Biochemist: The target is PurS from Halobacteria, a subunit of the purine biosynthesis enzyme phosphoribosylformylglycinamidine synthase. The binder is a nanobody.

Target sequence: MAAYTASVTVRLKPGVLDPEAETTKRALERLDFELEGLRSADRFEIDMEAMSADAAADRADAMATRLLANPTIHDYTVEVDPAETKPTQAEPTSADPASVDPTDADPASEVPEEETPR

Starting nanobody: QVQLQESGGGLVQPGGSLRLSCAASGDTISNAAVGWYRQSPGKQRELVATISRSGTPIHVYSVKGRFTISRENAKNAWYLQMNSLKPEDTGVYYCHAHFGDRDESWGQGTQVTVSS

In silico complex, binder last:
């Protein structure tokens, strides 16, 4: 048994209308970006244990055919990464409290307090 | 008991093509996920491509667009068409079949050498 990450990418077949993609394209054009087209896809990254890489791929394909994709309107692809490339997420055991300074990070847009009335 | 035999390996120049074949005997592959692995010198054996039991081909990124796996259940065989070969594709190629969660079979390997 070894660990694998299988990636299933699901997209609409050619010729299937995608109103949300069109809405997104028009929103980008309103922001003054030039583009000829826009398509989107769903990507599922599935962590599993399997006896081999092709066993992991076969299981991920079964997930795609049974749930993740609708064969009438979707195409999908499956990729499998070997277990030795674990990205660990850098959260091993050090739940580091010194990272308490997240205030200077991204939530600066969450500072509506300058409206503190009296 | 399933036995697998590879064929089609050899020496080829960069940019060339080879077609590997795997023939299975002893049982049908219609209920198996089948595939190809390779082992380069000094490296672990790694998956190259597989076809699921439902017929979905899956290629690793490094060979996508250059290699094509296919299967013929009626002939109990599957194939790897290798185009645009590069020196880094050099290695021993093994066919592999996986029957459910516990049964697998390996071929003996065929050498592919890409060298000018």
């Amino acid at each position: 048994m070894a660990a694998y990450t299988a990636s299933v990418t699901v997209r609409l077949k050619p010729g299937v209308l995608d109103p949300e993609a069109e809405t997104t394209k028009r929103a980008l054009e309103r922001l003054d970006f030039e583009l000829e087209g826009l398509r989107s896809a769903d990507r599922f990254e599935i962590d599993m244990e399997a006896m081999s890489a092709d066993a992991a791929a076969d299981r991920a394909d079964a997930m795609a055919t049974r749930l993740l994709a609708n064969p009438t309107i979707h195409d999908y692809t499956v990729e499998v990464d070997p277990a030795e490339t674990k990205p660990t997420q850098a959260e091993p055991t050090s739940a580091d409290p010194a990272s308490v300074d997240p205030t200077d990070a991204d939530p600066a847009s969450e500072v509506p307090e300058e409206e503190t009335p009296r | 008991q399933v036995q697998l035999q590879e064929s089609g390996g050899g020496l080829v120049q960069p940019g060339g093509s080879l077609r590997l074949s795997c023939a299975a005997s002893g049982d049908t592959i219609s209920n198996a996920a089948v595939g190809w692995y390779r082992q380069s010198p000094g490296k672990q054996r790694e998956l190259v491509a597989t076809i699921s039991r439902s017929g979905t081909p899956i290629h690793v990124y490094s060979v996508k667009g250059r290699f094509t796996i296919s299967r013929e259940n009626a002939k109990n065989a599957w194939y790897l068409q290798m185009n645009s070969l590069k020196p880094e594709d050099t290695g021993v190629y093994y066919c592999h079949a996986h029957f459910g969660d516990r049964d697998e079979s390996w071929g003996q390997g065929t050498q592919v050498t890409v060298s000018s």

Where does it sit?

Structural biologist: On an acidic helix carrying the target's D54, D58 and D61, with M51 on the preceding loop and Y76, V78 and E79 on a nearby strand. Numbering is sequential along each chain, not by an antibody scheme. All structures and effects on binding here are computed, not measured.

Biochemist: The first candidate is S54G/H98D. The binder's S54, in CDR2, hydrogen-bonds to target D61, and its H98, in CDR3, rests against target A55. Briefly, what does that do to binding?

Structural biologist: It is predicted to impair it severely, leaving no reliable pose. Glycine removes a hydroxyl and aspartate brings negative charge toward an acidic helix. Either could be responsible.

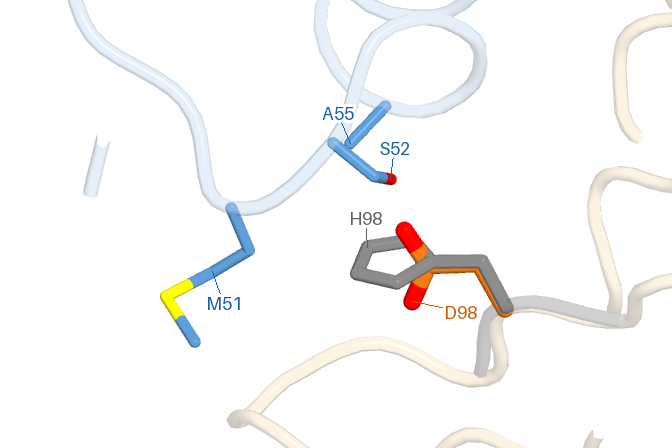
H98D beside target M51, S52 and A55, with the old side chain gray, the new one orange and target residues blue. In every panel, a dashed line is a polar contact in that particular model; the text follows the consensus of the predictions, so the two can differ.

Biochemist: Back on the starting design, take T56L/H96Y. T56 in CDR2 hydrogen-bonds to target D61 and Y76, and H96 in CDR3 to target D54. Favourable or unfavourable?

Structural biologist: Strongly unfavourable in the prediction, with no dependable placement. Leucine cannot make those bonds and tyrosine may be too large for the histidine's space, but the pair doesn't separate the two effects.

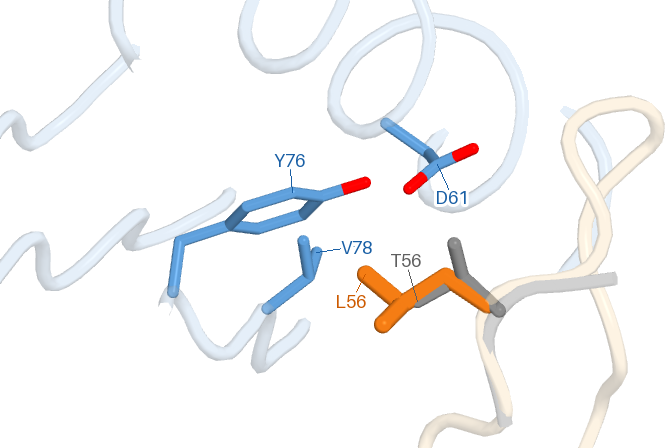
T56L with target D61, Y76 and V78.

Biochemist: Is H96N alone, changing that partner of target D54, tolerated without loss of affinity?

Structural biologist: No, predicted affinity falls sharply and the pose becomes uncertain. Asparagine can donate hydrogen bonds too, so the histidine's particular reach and shape probably matter.

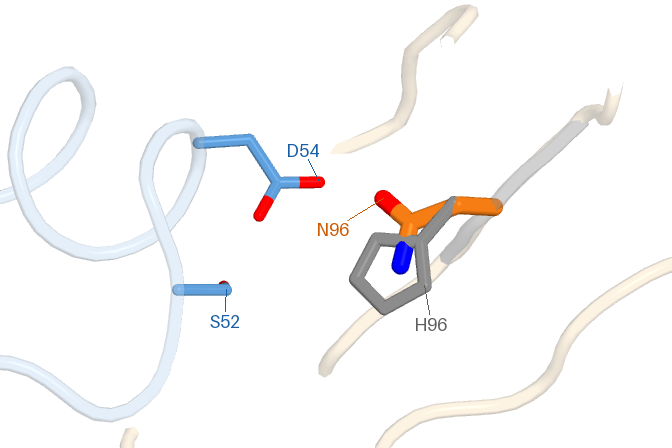
H96N with target S52 and D54.

Biochemist: D101 in CDR3 only grazes target M51 and R59. How would you classify binding with D101F?

Structural biologist: Greatly decreased in the model, which finds no convincing pose. Such light contacts hardly explain it, though an aspartate may suit the nearby arginine better than a bulky ring does.

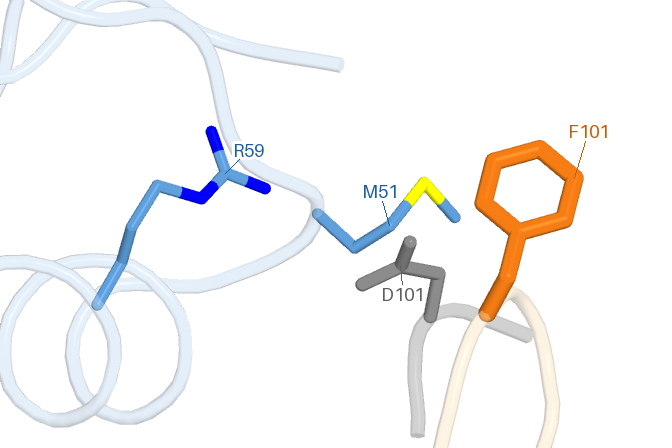
D101F with target M51 and R59.

Biochemist: Now A33M/S52V/S54T/I58L. The binder's A33, in CDR1, touches target D58. In CDR2, S52 lies against target D58 and D61, both serines hydrogen-bond to D61, and I58 contacts target A57 and V78. What is the consequence?

Structural biologist: Much reduced predicted binding, without a trustworthy pose. Methionine adds bulk and valine removes a hydroxyl, but no single mutation of the four can be blamed.

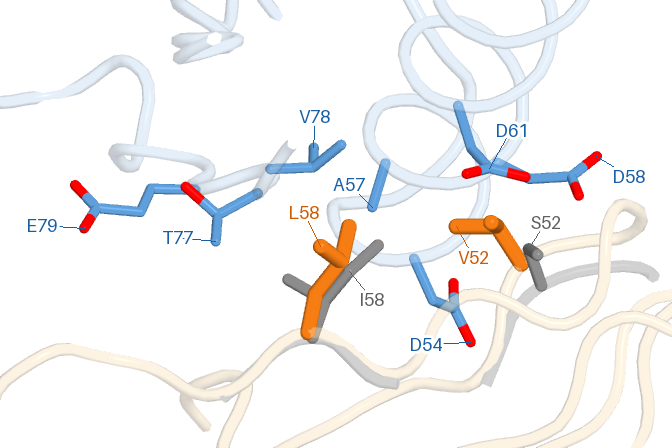
I58L and S52V with target A57, D58, D61 and V78.

Biochemist: What about T50N/T56N in CDR2? T50 sits against target D54, and T56 has its bonds to target D61 and Y76.

Structural biologist: That is expected to impair binding badly, and no pose is well supported. Asparagine lacks threonine's branched shape and methyl group, which could spoil the fit at either position.

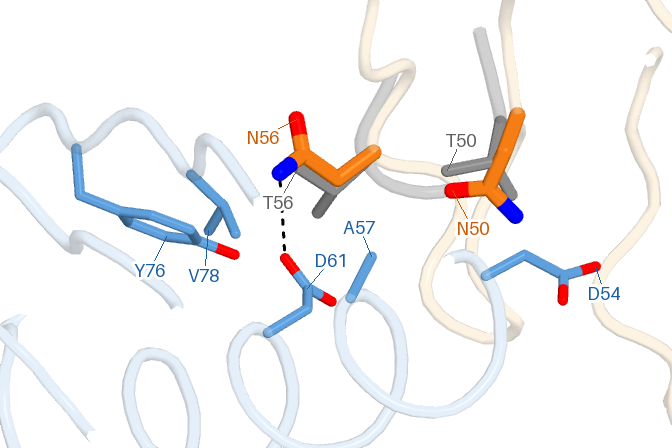
T56N and T50N with target D54, D61 and Y76.

Biochemist: Next is S52T/E104D. The binder's S52 touches target D58 and bonds to D61, while E104 in CDR3 has no consistent contact. Favourable or not?

Structural biologist: Favourable, by the prediction, so this becomes the baseline. The pose shifts, T52 keeps the serine's contacts, and D104 just brushes the target's S52. Threonine retains the hydroxyl and adds a methyl that may improve the fit, though either mutation could supply the gain.

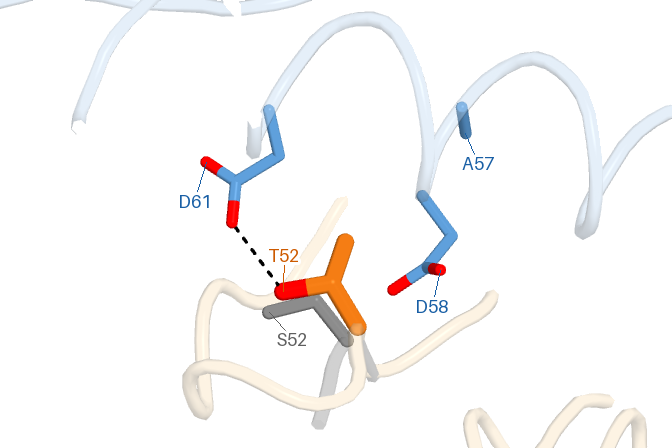
S52T with target A57, D58 and D61.

Biochemist: In this baseline, the binder's I58 lies against target V78. Is I58V tolerated?

Structural biologist: No, a large loss of affinity is predicted. The nanobody moves, and V58 touches target A57, V78, E79 and V80. Binder T52 picks up target A57 and T56 picks up V78, but framework Y37 loses its hydrogen bond to the backbone of target A53. The cost may lie in this repositioning more than in valine itself.

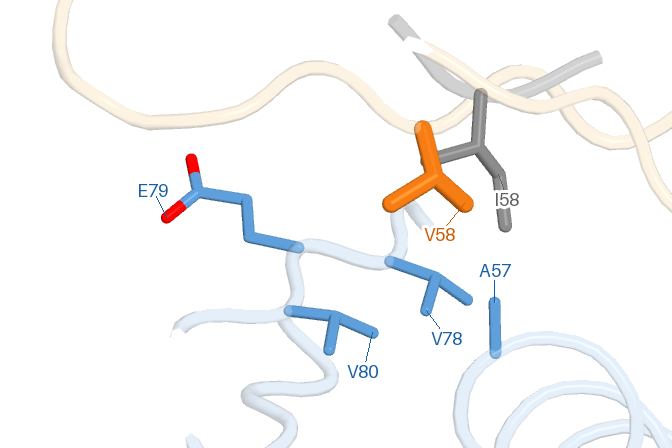
I58V with target A57, V78, E79 and V80.

Biochemist: Classify R53E/H96R. R53 in CDR2 holds target D58 through a salt bridge and a backbone hydrogen bond, and H96 bonds to and leans on target D54.

Structural biologist: Predicted binding is greatly decreased, with no credible pose. Glutamate would face a like charge, and arginine may be too long to replace histidine. Both are plausible causes.

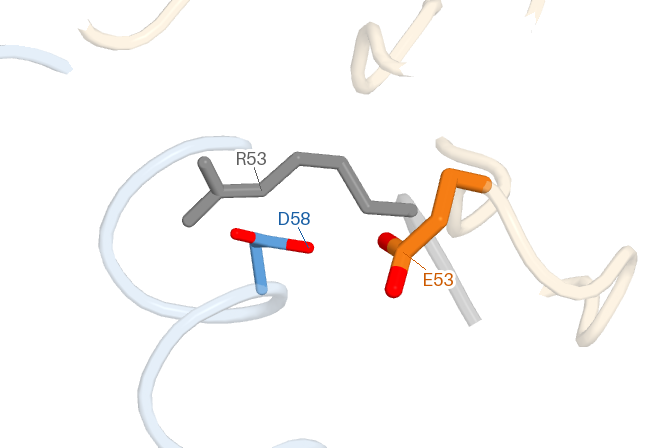
R53E with target D58.

Biochemist: H98V replaces the histidine against target A55. How would you summarise it?

Structural biologist: Enhanced binding in the model, and it is carried forward. V98 still touches A55, and as the pose adjusts, binder D101 forms a salt bridge with target R59 and D104 settles against target M51. A compact nonpolar side chain probably suits the alanine and lets CDR3 seat better.

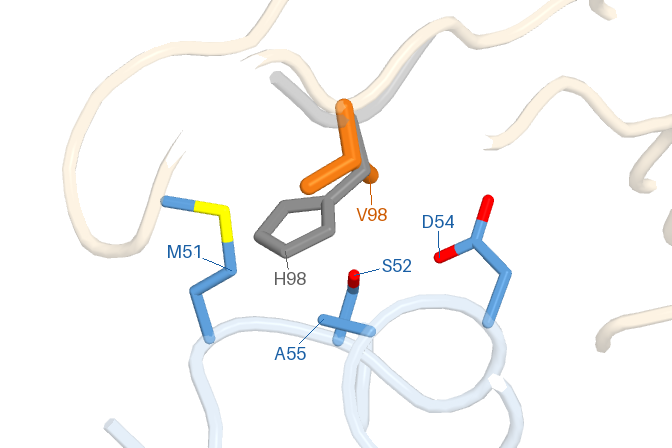
H98V with target M51, S52, D54 and A55.

Biochemist: On that baseline, A33G/G35P in CDR1. A33 contacts target D58, and G35 scarcely reaches target D54. The effect on binding?

Structural biologist: Heavily impaired, the prediction says, and the placement is unresolved. Glycine gives up a small contact, while proline could distort the backbone at 35. The pair doesn't tell us which matters.

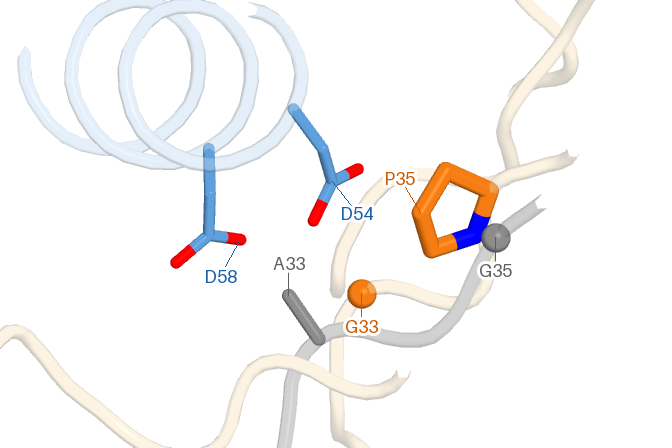
A33G and G35P with target D54 and D58.

Biochemist: R53Y/D104S changes the arginine paired with target D58 and the aspartate against target M51. Is it favourable?

Structural biologist: It is predicted to be very unfavourable, with no settled pose. The ring may fit poorly beside D58, or serine may weaken the CDR3 contact.

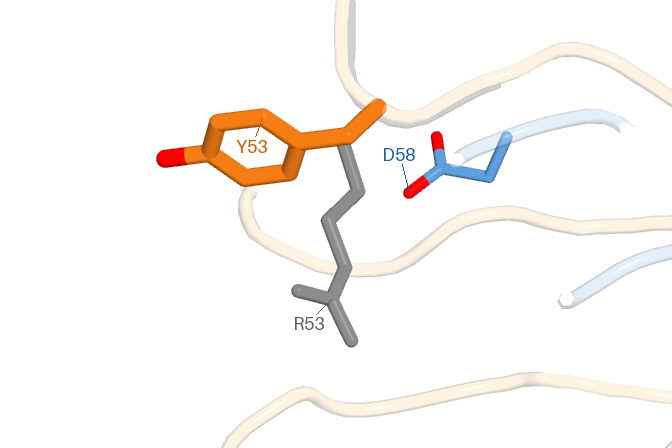
R53Y with target D58.

Biochemist: Is R53S/I58V tolerated? Those binder residues meet target D58 and V78, respectively.

Structural biologist: Yes, with predicted affinity about unchanged, so the baseline stays. S53 keeps the backbone bond to D58 and adds a side-chain hydrogen bond, while V58 still touches V78. In the shifted pose, binder S54 regains its bond to target D61. These bonds may offset the missing salt bridge.

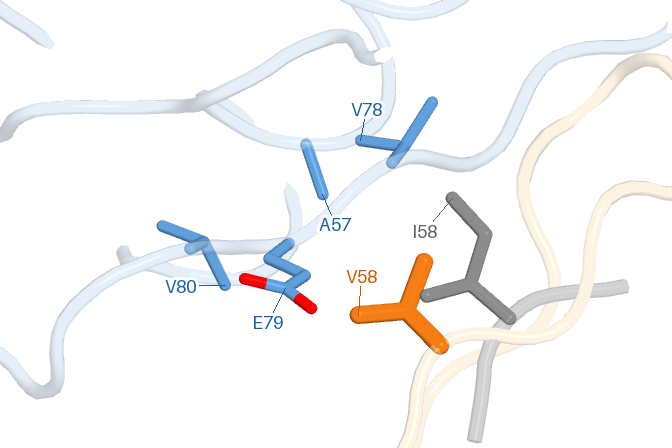
I58V with target A57, V78, E79 and V80.

Biochemist: Classify A33H/D101I. A33 sits against target D58, and D101 now pairs with target R59.

Structural biologist: Steeply decreased binding is expected, and no pose is reliable. Isoleucine cannot form the salt bridge, which fits the earlier result with phenylalanine, but histidine could also crowd position 33.

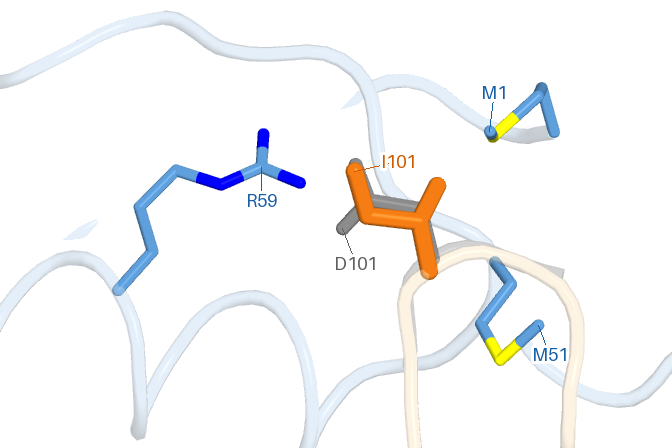
D101I with target M1, M51 and R59.

Biochemist: What is the consequence of I58V alone, beside target V78, now that the baseline carries H98V?

Structural biologist: Essentially unaltered predicted binding, and it isn't kept. The pose shifts, V58 touches target V78 and E79, and binder S54 bonds to target D61. The same mutation was costly before H98V, so its effect seems to depend on the rest of the interface. This also suggests R53S was roughly neutral.

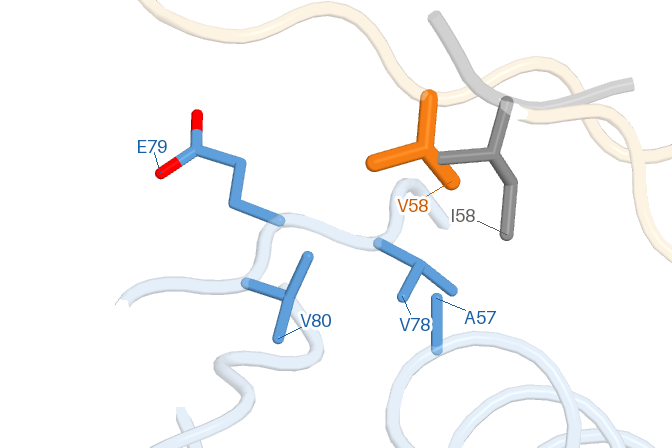
I58V with target V78 and E79 and nearby A57 and V80.

Biochemist: Consider I29V/A33P/T56L/I58V. I29 in CDR1 makes no lasting contact, A33 touches target D58, T56 lies against and bonds to target D61, and I58 meets target V78. What happens to binding?

Structural biologist: It is predicted to improve, and all four enter the baseline. V29 stays off the interface, P33 touches D58, V58 keeps V78, and L56 spans D61 and V78. As the pose shifts, binder S54 bonds to D61 and framework L47 loses contact with target D54. Leucine may add useful nonpolar packing while serine satisfies the aspartate, but the credit belongs to the group. It also points toward H96Y as the problem in T56L/H96Y, although the background differs.

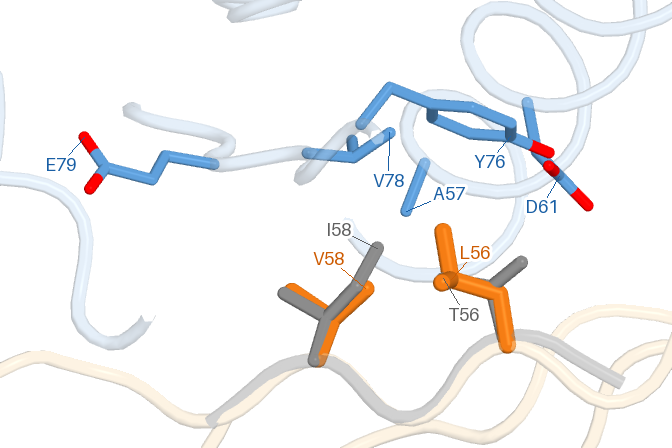
T56L and I58V with target D61, Y76 and V78.

Biochemist: L56R replaces that leucine between target D61 and V78. Favourable or unfavourable?

Structural biologist: Unfavourable in the model, so leucine stays. Arginine keeps both contacts, forms a salt bridge with D61, and hydrogen-bonds to the side chain and backbone of target Y76. Those additions don't explain a loss. Perhaps confining and desolvating a long charged side chain costs more than they return.

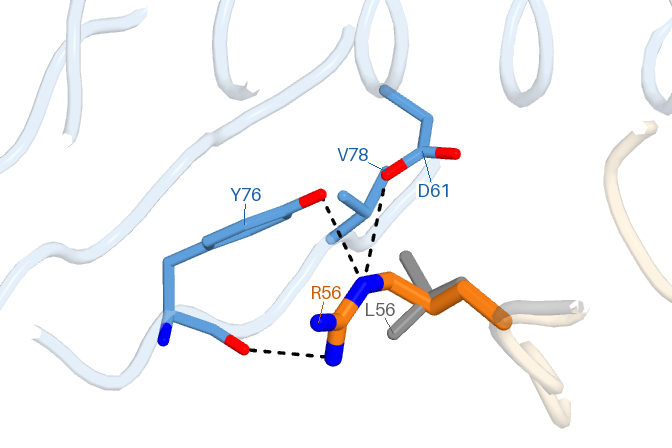
L56R with target D61, Y76 and V78.

Biochemist: Which design is best overall?

Structural biologist: The one carrying I29V/A33P/S52T/T56L/I58V/H98V/E104D. Its predicted binding is far better than the starting design's, and its modelled interface is confident.

Its sequence is: QVQLQESGGGLVQPGGSLRLSCAASGDTVSNAPVGWYRQSPGKQRELVATITRSGLPVHVYSVKGRFTISRENAKNAWYLQMNSLKPEDTGVYYCHAVFGDRDDSWGQGTQVTVSS

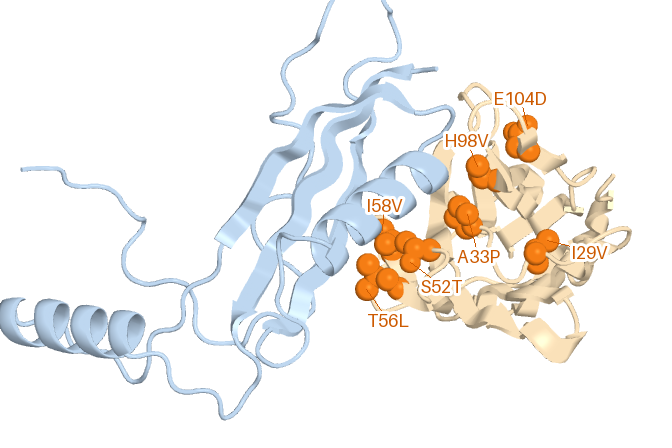
The whole final complex, with the target pale blue, the binder pale orange and side chains that differ from the start as orange spheres.

Biochemist: So what does this target want from a binder?

Structural biologist: The predictions favour well-fitted hydrogen-bond donors along the acidic helix. Binder Y37 and H96 bond to target D54, with T50 packed alongside, and the hydroxyls of T52 and S54 serve target D61. Binder 53 holds target D58 with arginine, though serine appears to manage too. Charge pairs flank these contacts, binder D101 with target R59 and framework K64 with target E79.

Around them, small or medium nonpolar side chains are favoured: alanine or proline at binder 33, leucine at 56 and valine or isoleucine at 58 beside target V78, and valine at 98 against target M51 and A55.

The predictions argue against replacing H96, making 101 hydrophobic, or putting arginine at 56 merely because the surface is acidic. Bulky residues at 33 or 53 and new acids facing the helix are also suspect, though they appear only in combinations.